The target is a thioesterase from Noviherbaspirillum.

Target sequence: MEKNVYQYQYTVSWSDLDANVHMRNTGYLDYAAQTRFMYLKESGFTPADFKEAGIGPVIFSEQIAYHKEFHFLENFSVTMELGGLSEDGAKFIMVNRFYKADGRLAAEVATRGAWFNLADRRVGPPPQALNDALLRLPRTENFETL

Starting minibinder: MSYPFKVEVSIDFDDDDWVVTFEYNEDKPDVVRVKIEKNGKLVAEAEIDLSEKEVELEVDGKKTIIRLR

A model of the two together, with the target as the first chain:
């Protein structure tokens, strides 16, 4: 089983640009979020499934490491990786790594959060299908048991 | 469940390694804590009131505007 590289391809758009014609620092969060939702949709847990299950994420922190800038019309990829998970699956760290077309790492977004049951207003374990989707992800080298 | 507010921080990378961290506290839903590191060194840290449209802070000796969308 060669490495499970879940990644999505993007091209820097006009709306991503700052005044210096580079991708906005906050644009990385937007592409990271897009990648996370695309992965979950492909894994069978769509936004409609979140609504039906009555759950959503609560985010405790977002961390963006910047190494290289992206320019207008530049192609890049964003990975979907698991950086941490609690034993019951309620708490997570999702990691999105941004790669230049030549394979250089340009940025990394780490998102720490938990699944929140809207009716109970409590953090708790996710539905099995959602947990299984996270368990299929490749783990980062510094994976944490939360 | 709501997404965090978008907080725009303008940083010119200039081949440096930057880390920006946004921390959310459910006890203070109107505030986000922002930490900015340059090449492994903390160069700015502030709590930002999300009711502000713009906040100015010094990042590595430069005045930087943080904007809420």
């Amino acid at each position: 089983m060669e490495k499970n590289v879940y990644q999505y391809q993007y091209t820097v758009s006009w709306s991503d640009l700052d005044a210096n014609v580079h991708m906005r620092n906050t644009g990385y969060l937007d592409y990271a979020a897009q990648t996370r939702f695309m992965y979950l949709k492909e894994s069978g847990f769509t936004p409609a499934d979140f609504k039906e299950a009555g759950i959503g994420p609560v985010i405790f922190s977002e961390q963006i490491a910047y190494h290289k800038e992206f320019h207008f019309l530049e192609n890049f990829s964003v990975t979907m990786e698991l950086g941490g998970l609690s034993e019951d699956g309620a708490k997570f760290i999702m990691v999105n790594r941004f790669y230049k077309a030549d394979g250089r790492l340009a940025a990394e977004v780490a998102t720490r959060g938990a699944w929140f049951n809207l009716a109970d207003r409590r953090v708790g374990p996710p539905p099995q299908a959602l947990n299984d989707a996270l368990l299929r992800l490749p783990r980062t080298e510094n994976f944490e048991t939360l | 469940m709501s997404y965090p507010f978008k907080v725009e921080v303008s940083i010119d990378f200039d081949d440096d390694d930057w880390v920006v961290t946004f921390e959310y506290n459910e006890d203070k839903p109107d505030v986000v804590r922002v930490k900015i590191e340059k090449n492994g060194k903390l160069v700015a840290e502030a709590e930002i009131d999300l009711s502000e449209k713009e906040v100015e802070l010094e990042v590595d000796g430069k005045k930087t505007i943080i904007r809420l969308r």

All structures here are computed models of the complex, and the binding outcomes are predictions drawn from them, not measurements.

## Step 1: M1F, E8S, F22Y

With M1F, E8S and F22Y, the binder ranks worse, so the starting design remains the current lead. At the binder's N-terminus, F1 loses methionine's contacts with target V58 and F116. In its first strand, S8 trades a salt bridge with target R24 for a hydrogen bond to N25. In its second, Y22 also bonds to target N25, but these gains apparently do not cover the losses.

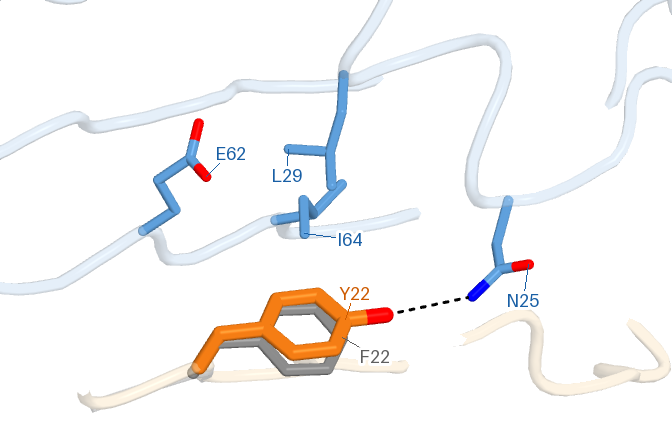
F22Y is shown near target N25, L29, E62 and I64, with the old side chain gray, the new one orange and target residues blue. Each close-up shows one of several predicted models, with close polar atoms joined by dashes; a bond that most other predictions lack is treated as absent in the text.

## Step 2: P4A, E8K, D17L

Computed binding goes down sharply with P4A, E8K and D17L. Binder A4 no longer reaches target I59, and loop residue L17 touches target H67 but cannot hydrogen-bond to it as aspartate did. K8 replaces the partner of target R24 with a like charge, a plausible contributor to the drop.

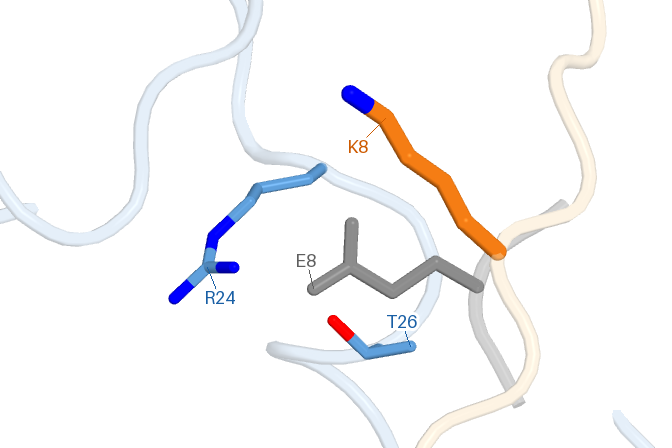
E8K is shown with target R24 and T26.

## Step 3: D17E, V20L, L50V

The combination D17E, V20L and L50V ranks better and becomes the current lead. The longer binder E17 keeps the hydrogen bond to target H67 and now also rests against it. On the second strand, L20 retains its backbone pairing with target I64 and contact with Y66 while extending to N25. Binder V50 lies off the interface. Extra reach at 17 and 20 may explain the gain, though neither is tested alone.

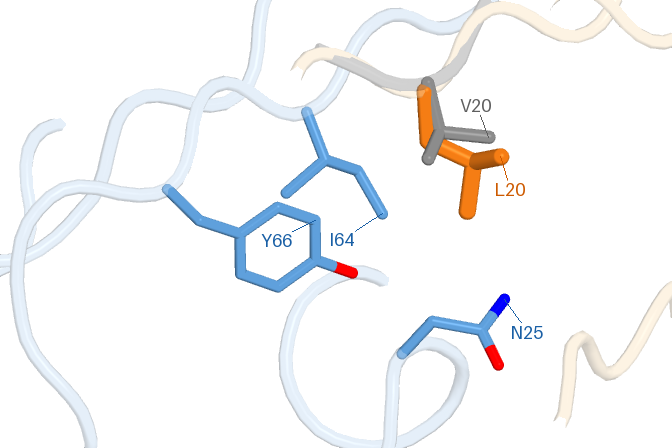
V20L is shown with target N25, I64 and Y66.

## Step 4: Y3R, F13I, E17D

Y3R, F13I and E17D leave computed binding about the same and are not kept. Binder Y3 only grazes target I59 in the current lead, so arginine has little to lose. Loop residue I13 still meets target Y66 and adds contact with E69, while D17 keeps only the hydrogen bond to target H67. Small gains and losses may cancel.

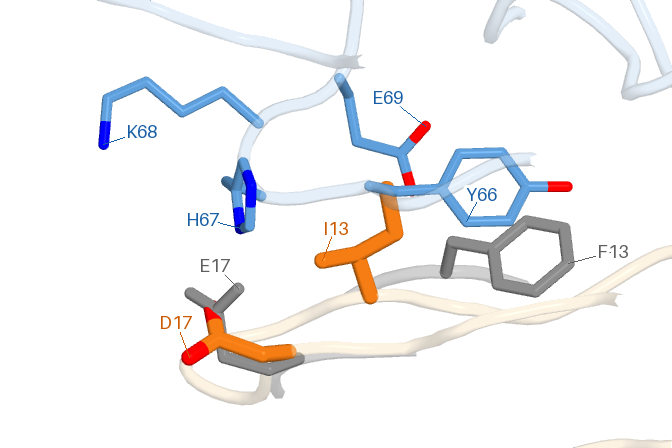
F13I and E17D are shown with target Y66, H67, K68 and E69.

## Step 5: V7I, E17R, E26N

The variant carrying V7I, E17R and E26N ranks far worse. It has no reliably modeled placement, so its contacts cannot explain the result. In the current lead, binder V7 makes a backbone hydrogen bond to target N25, E17 engages H67, and E26 only brushes V58 and F116.

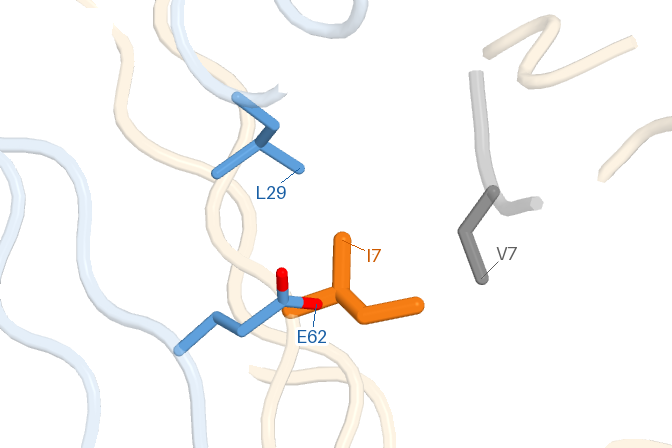
V7I is shown near target L29 and E62, with the variant laid onto the earlier design's pose.

## Step 6: M1G, Y3R, V19T

Together, M1G, Y3R and V19T are predicted to weaken binding greatly. The binder shifts, and none of the new residues holds a lasting contact. Glycine has no side chain to replace methionine against target F37 and P57, and the more polar T19 loses valine's packing with target Q63 and A65. Since step 4 tolerates Y3R, these two are the likelier causes.

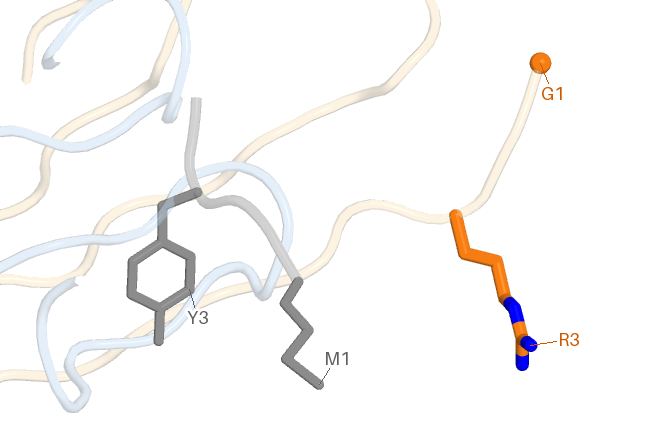
M1G and Y3R are shown with the old binder laid onto the new pose and no target residue close enough to draw.

## Step 7: Y3W, E8Q, E17S

Y3W, E8Q and E17S send computed binding far down. The complex is too uncertain to read contacts from. Chemically, neutral Q8 cannot form the binder's salt bridge to target R24, and S17 is much shorter than the glutamate that reaches target H67.

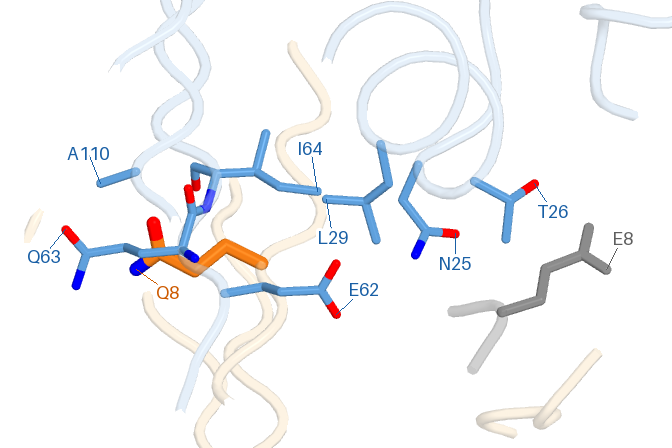
E8Q is shown on the earlier design's pose, with target residues including N25, T26 and L29.

## Step 8: F22M, Y24I, E26A

The design ranks worse with F22M, Y24I and E26A. The binder's backbone still pairs with target E62 and F60, but the side-chain contacts go. M22 loses target L29, while I24 gives up tyrosine's packing along target I59 to E62 and its hydrogen bond to E62. Binder A26 makes no contact. Strand pairing seems to benefit from the broad aromatic rings beside it.

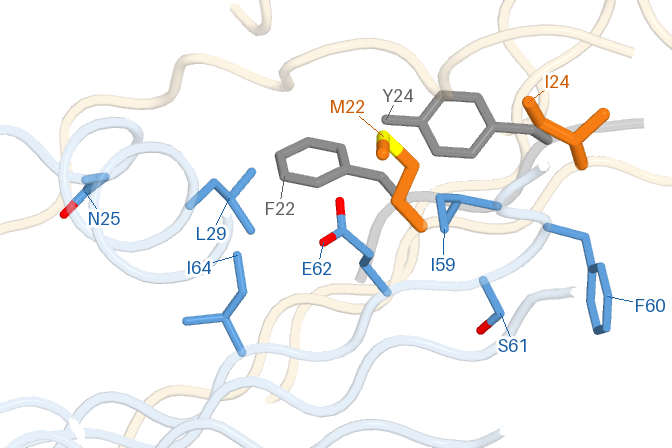
F22M and Y24I are shown with target residues including L29, I59, F60 and E62.

## Step 9: E8N, V9H, F13Y

A large fall in computed binding follows E8N, V9H and F13Y. Binder N8 scarcely reaches target R24, and the backbone hydrogen bonds from binder positions 7 and 9 to target N25 disappear. The hydroxyl of Y13 bonds to N25 instead, which apparently does not make up for a loosened first strand.

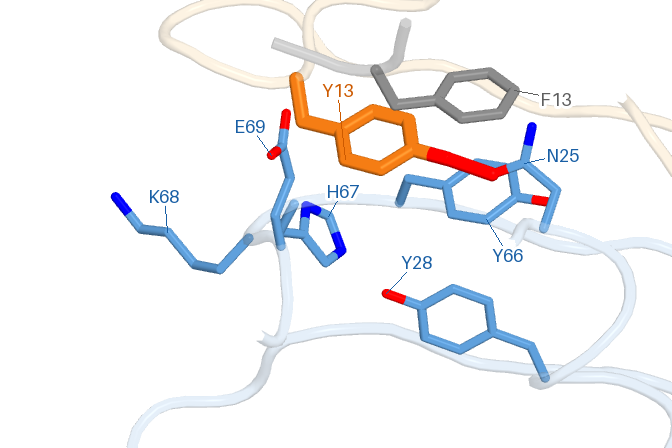
F13Y is shown with target residues including N25, Y66 and E69.

## Step 10: E8Y, V9I, L20N

With E8Y, V9I and L20N, the binder ranks far worse. Its I9 preserves the backbone bond to target N25, but Y8 lies against target T26 with no salt bridge to R24. The polar binder N20 keeps its strand pairing and loses leucine's contact with target N25. Positions 8 and 20 are therefore the more likely sources of the drop.

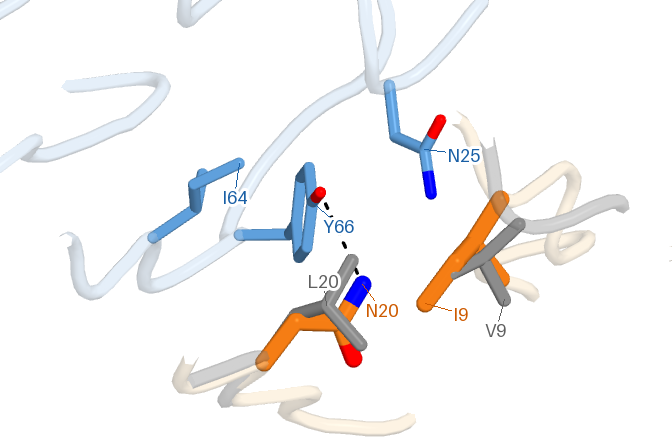
L20N and V9I are shown with target N25, I64 and Y66.

## Step 11: F5P, I11L, E26L

F5P, I11L and E26L are predicted to strengthen binding, and this variant becomes the current lead. In the loop after the second strand, L26 settles against target V58 and F116, a nonpolar patch that should suit leucine better than glutamate. Binder Y3 now also contacts V58 and hydrogen-bonds to the backbone of target I59. With P5 off the interface and L11 only skimming target D18 and N20, E26L is the clearest candidate, though it is not isolated.

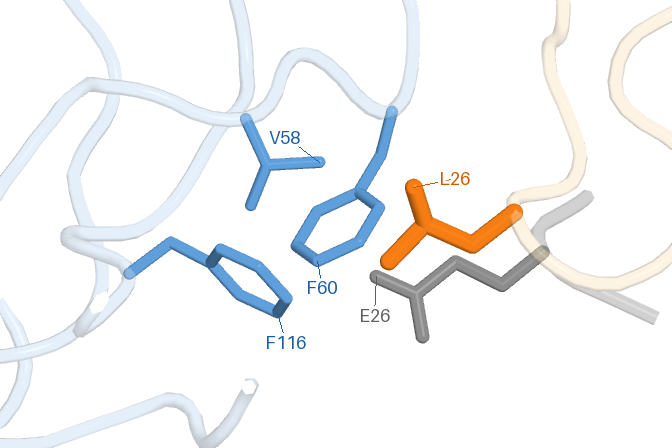
E26L is shown with target V58, F60 and F116.

## Step 12: Y3R, F13P, E17D

Computed binding goes down with Y3R, F13P and E17D. Unlike in step 4, replacing binder Y3 now removes real contacts, with target V58 and I59. P13 touches target E69 but loses Y66, which isoleucine kept, and D17 again only hydrogen-bonds to target H67. The cost of a substitution can plausibly change as its surroundings do.

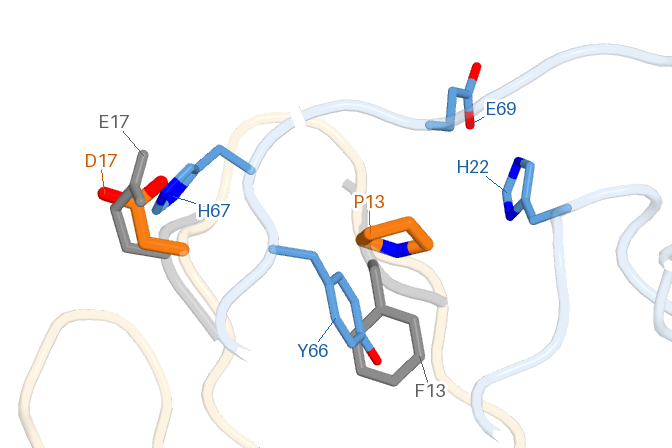
F13P and E17D are shown with target H22, Y66, H67 and E69.

## Step 13: Y3V, V9N, Y24L

The set Y3V, V9N and Y24L ranks far worse. Binder V3 loses target V58 and I59, and L24, like isoleucine before it, keeps only the backbone pairing with target F60. With N9, binder positions 7 and 9 both release target N25. Histidine at 9 accompanied the same loss, suggesting that a nonpolar residue helps hold this strand in place.

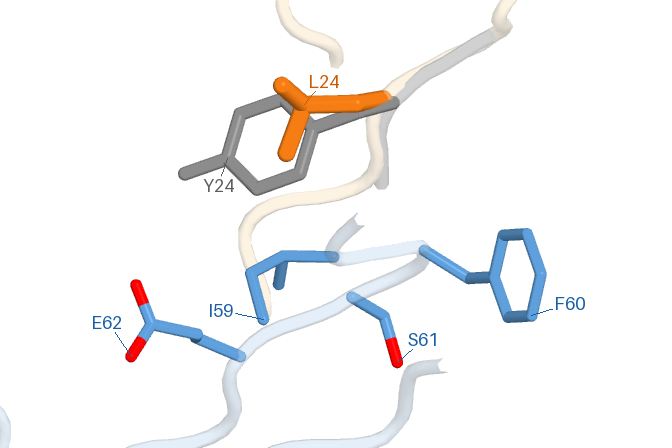
Y24L is shown with target I59, F60, S61 and E62.

## Step 14: E8K, D12F, F22Y

E8K, D12F and F22Y are predicted to weaken binding substantially. Binder K8 again forfeits the salt bridge to target R24. In the following loop, F12 removes a negative charge near target E69 but also loses the hydrogen bond to target H22. Binder Y22 bonds to target N25, while Y3 loses its hold on V58 and I59.

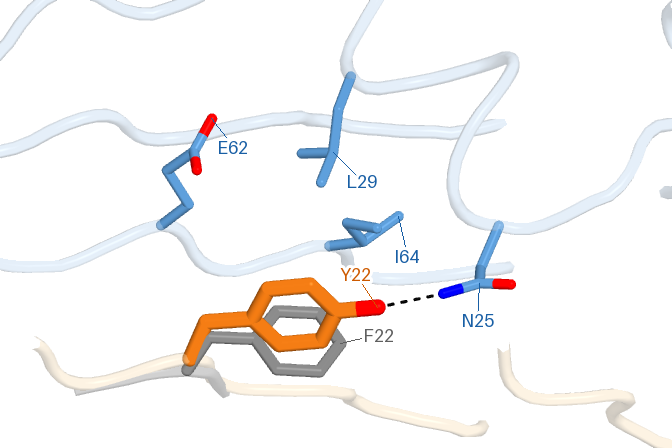
F22Y is shown with target N25, L29, E62 and I64.

## Step 15: V9A, E17N, F22Y

Computed binding drops steeply with V9A, E17N and F22Y. Binder A9 keeps its bond to target N25, and N17 still bonds to H67 but no longer rests on it. Y22 gains contacts with target N25 and I64, while binder Y3 again loses V58 and I59. These local changes do not readily explain so large a fall.

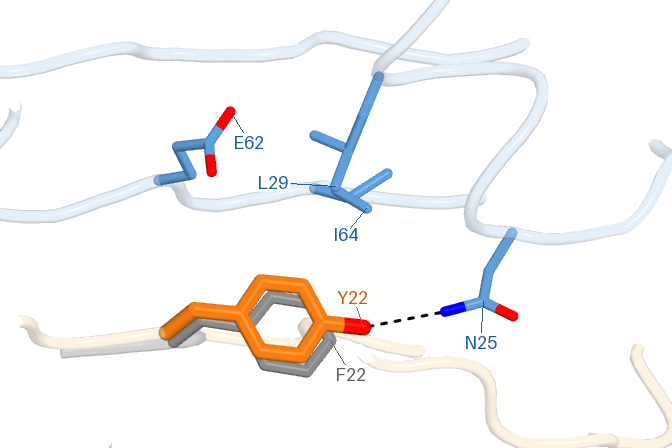
F22Y is shown beside target N25, L29, E62 and I64.

## Step 16: E17Y, L20F, T21S

The binder ranks worse with E17Y, L20F and T21S. Its Y17 spreads across target A65, Y66 and H67 but lacks the hydrogen bond to H67. F20 keeps leucine's partners, and S21 keeps threonine's hydrogen bond to target Q63. Broader packing at 17 may be a poor exchange for the polar bond.

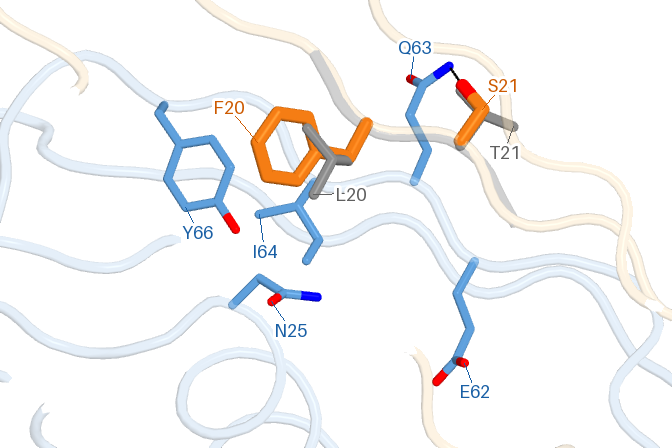
L20F and T21S are shown with target residues including N25, Q63, I64 and Y66.

## Step 17: K6Q, L20P, L26Q

K6Q, L20P and L26Q lower computed binding greatly. The pose shifts, and binder Q6 reduces the salt bridge with target D30 to a hydrogen bond. The polar Q26 loses target F116. Binder P20 loses target N25, and although a backbone bond to I64 survives, proline lacks an amide hydrogen and generally suits strands poorly.

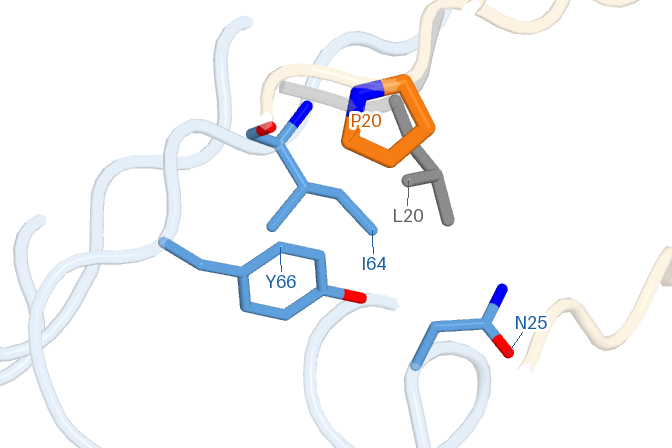
L20P is shown with target N25, I64 and Y66.

## Step 18: Y3F, V7N, L20F

With Y3F, V7N and L20F, the design ranks far worse. Binder F3, lacking the hydroxyl, loses target V58 and the bond to I59 and meets W14 instead. N7 touches target R24 but loses the backbone bond to N25. F20 again keeps leucine's partners, so the contacts point more toward binder positions 3 and 7.

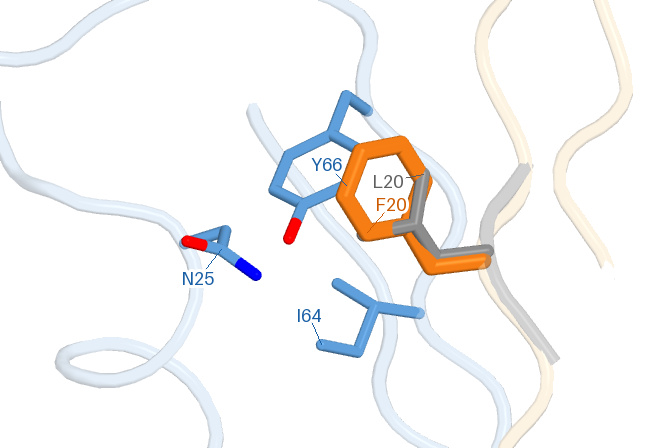
L20F is shown with target N25, I64 and Y66.

## What the predictions favor

The best design comes from step 11 and ranks far better than the start, carrying F5P, I11L, D17E, V20L, E26L and L50V.

Final minibinder: MSYPPKVEVSLDFDDDEWVLTFEYNLDKPDVVRVKIEKNGKLVAEAEIDVSEKEVELEVDGKKTIIRLR

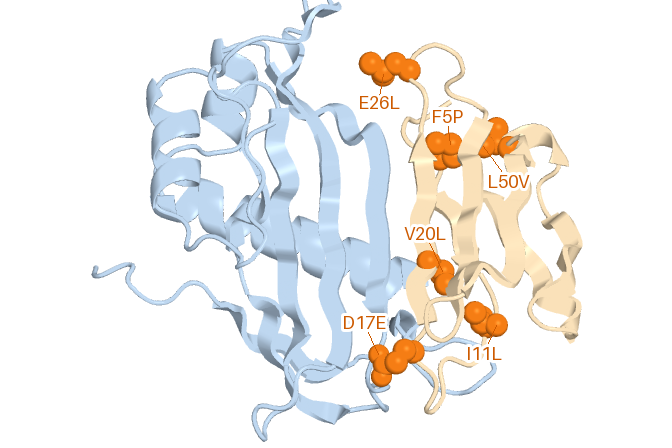
The final complex is shown with the target pale blue, the binder pale orange and side chains that differ from the start as orange spheres.

The predictions favor a binder strand paired with the target's strand, through binder W18, L20, F22 and Y24 opposite target Y66, I64, E62 and F60. They favor leucine at binder position 20, phenylalanine at 22 against target L29, and tyrosine at 24 for both packing and a hydrogen bond. Binder V19 and T21 cover target Q63 and A65. At one end, nonpolar binder L26 and Y3 meet the target's V58, I59 and F116 patch. At the other, binder F13 rests on target Y66 and E17 bonds to H67.

On the first strand, the models favor binder K6 opposite target D30, E8 opposite R24, and valines at 7 and 9 with their backbones bonded to target N25. Every variant that replaces E8 ranks worse, as does every one carrying F22Y, despite its added hydrogen bond. Because substitutions come in groups, individual preferences remain inferences, but the predictions argue against removing either salt bridge, placing polar residues at binder positions 7, 9 or 20, and replacing the rings at 22 and 24 with aliphatic side chains.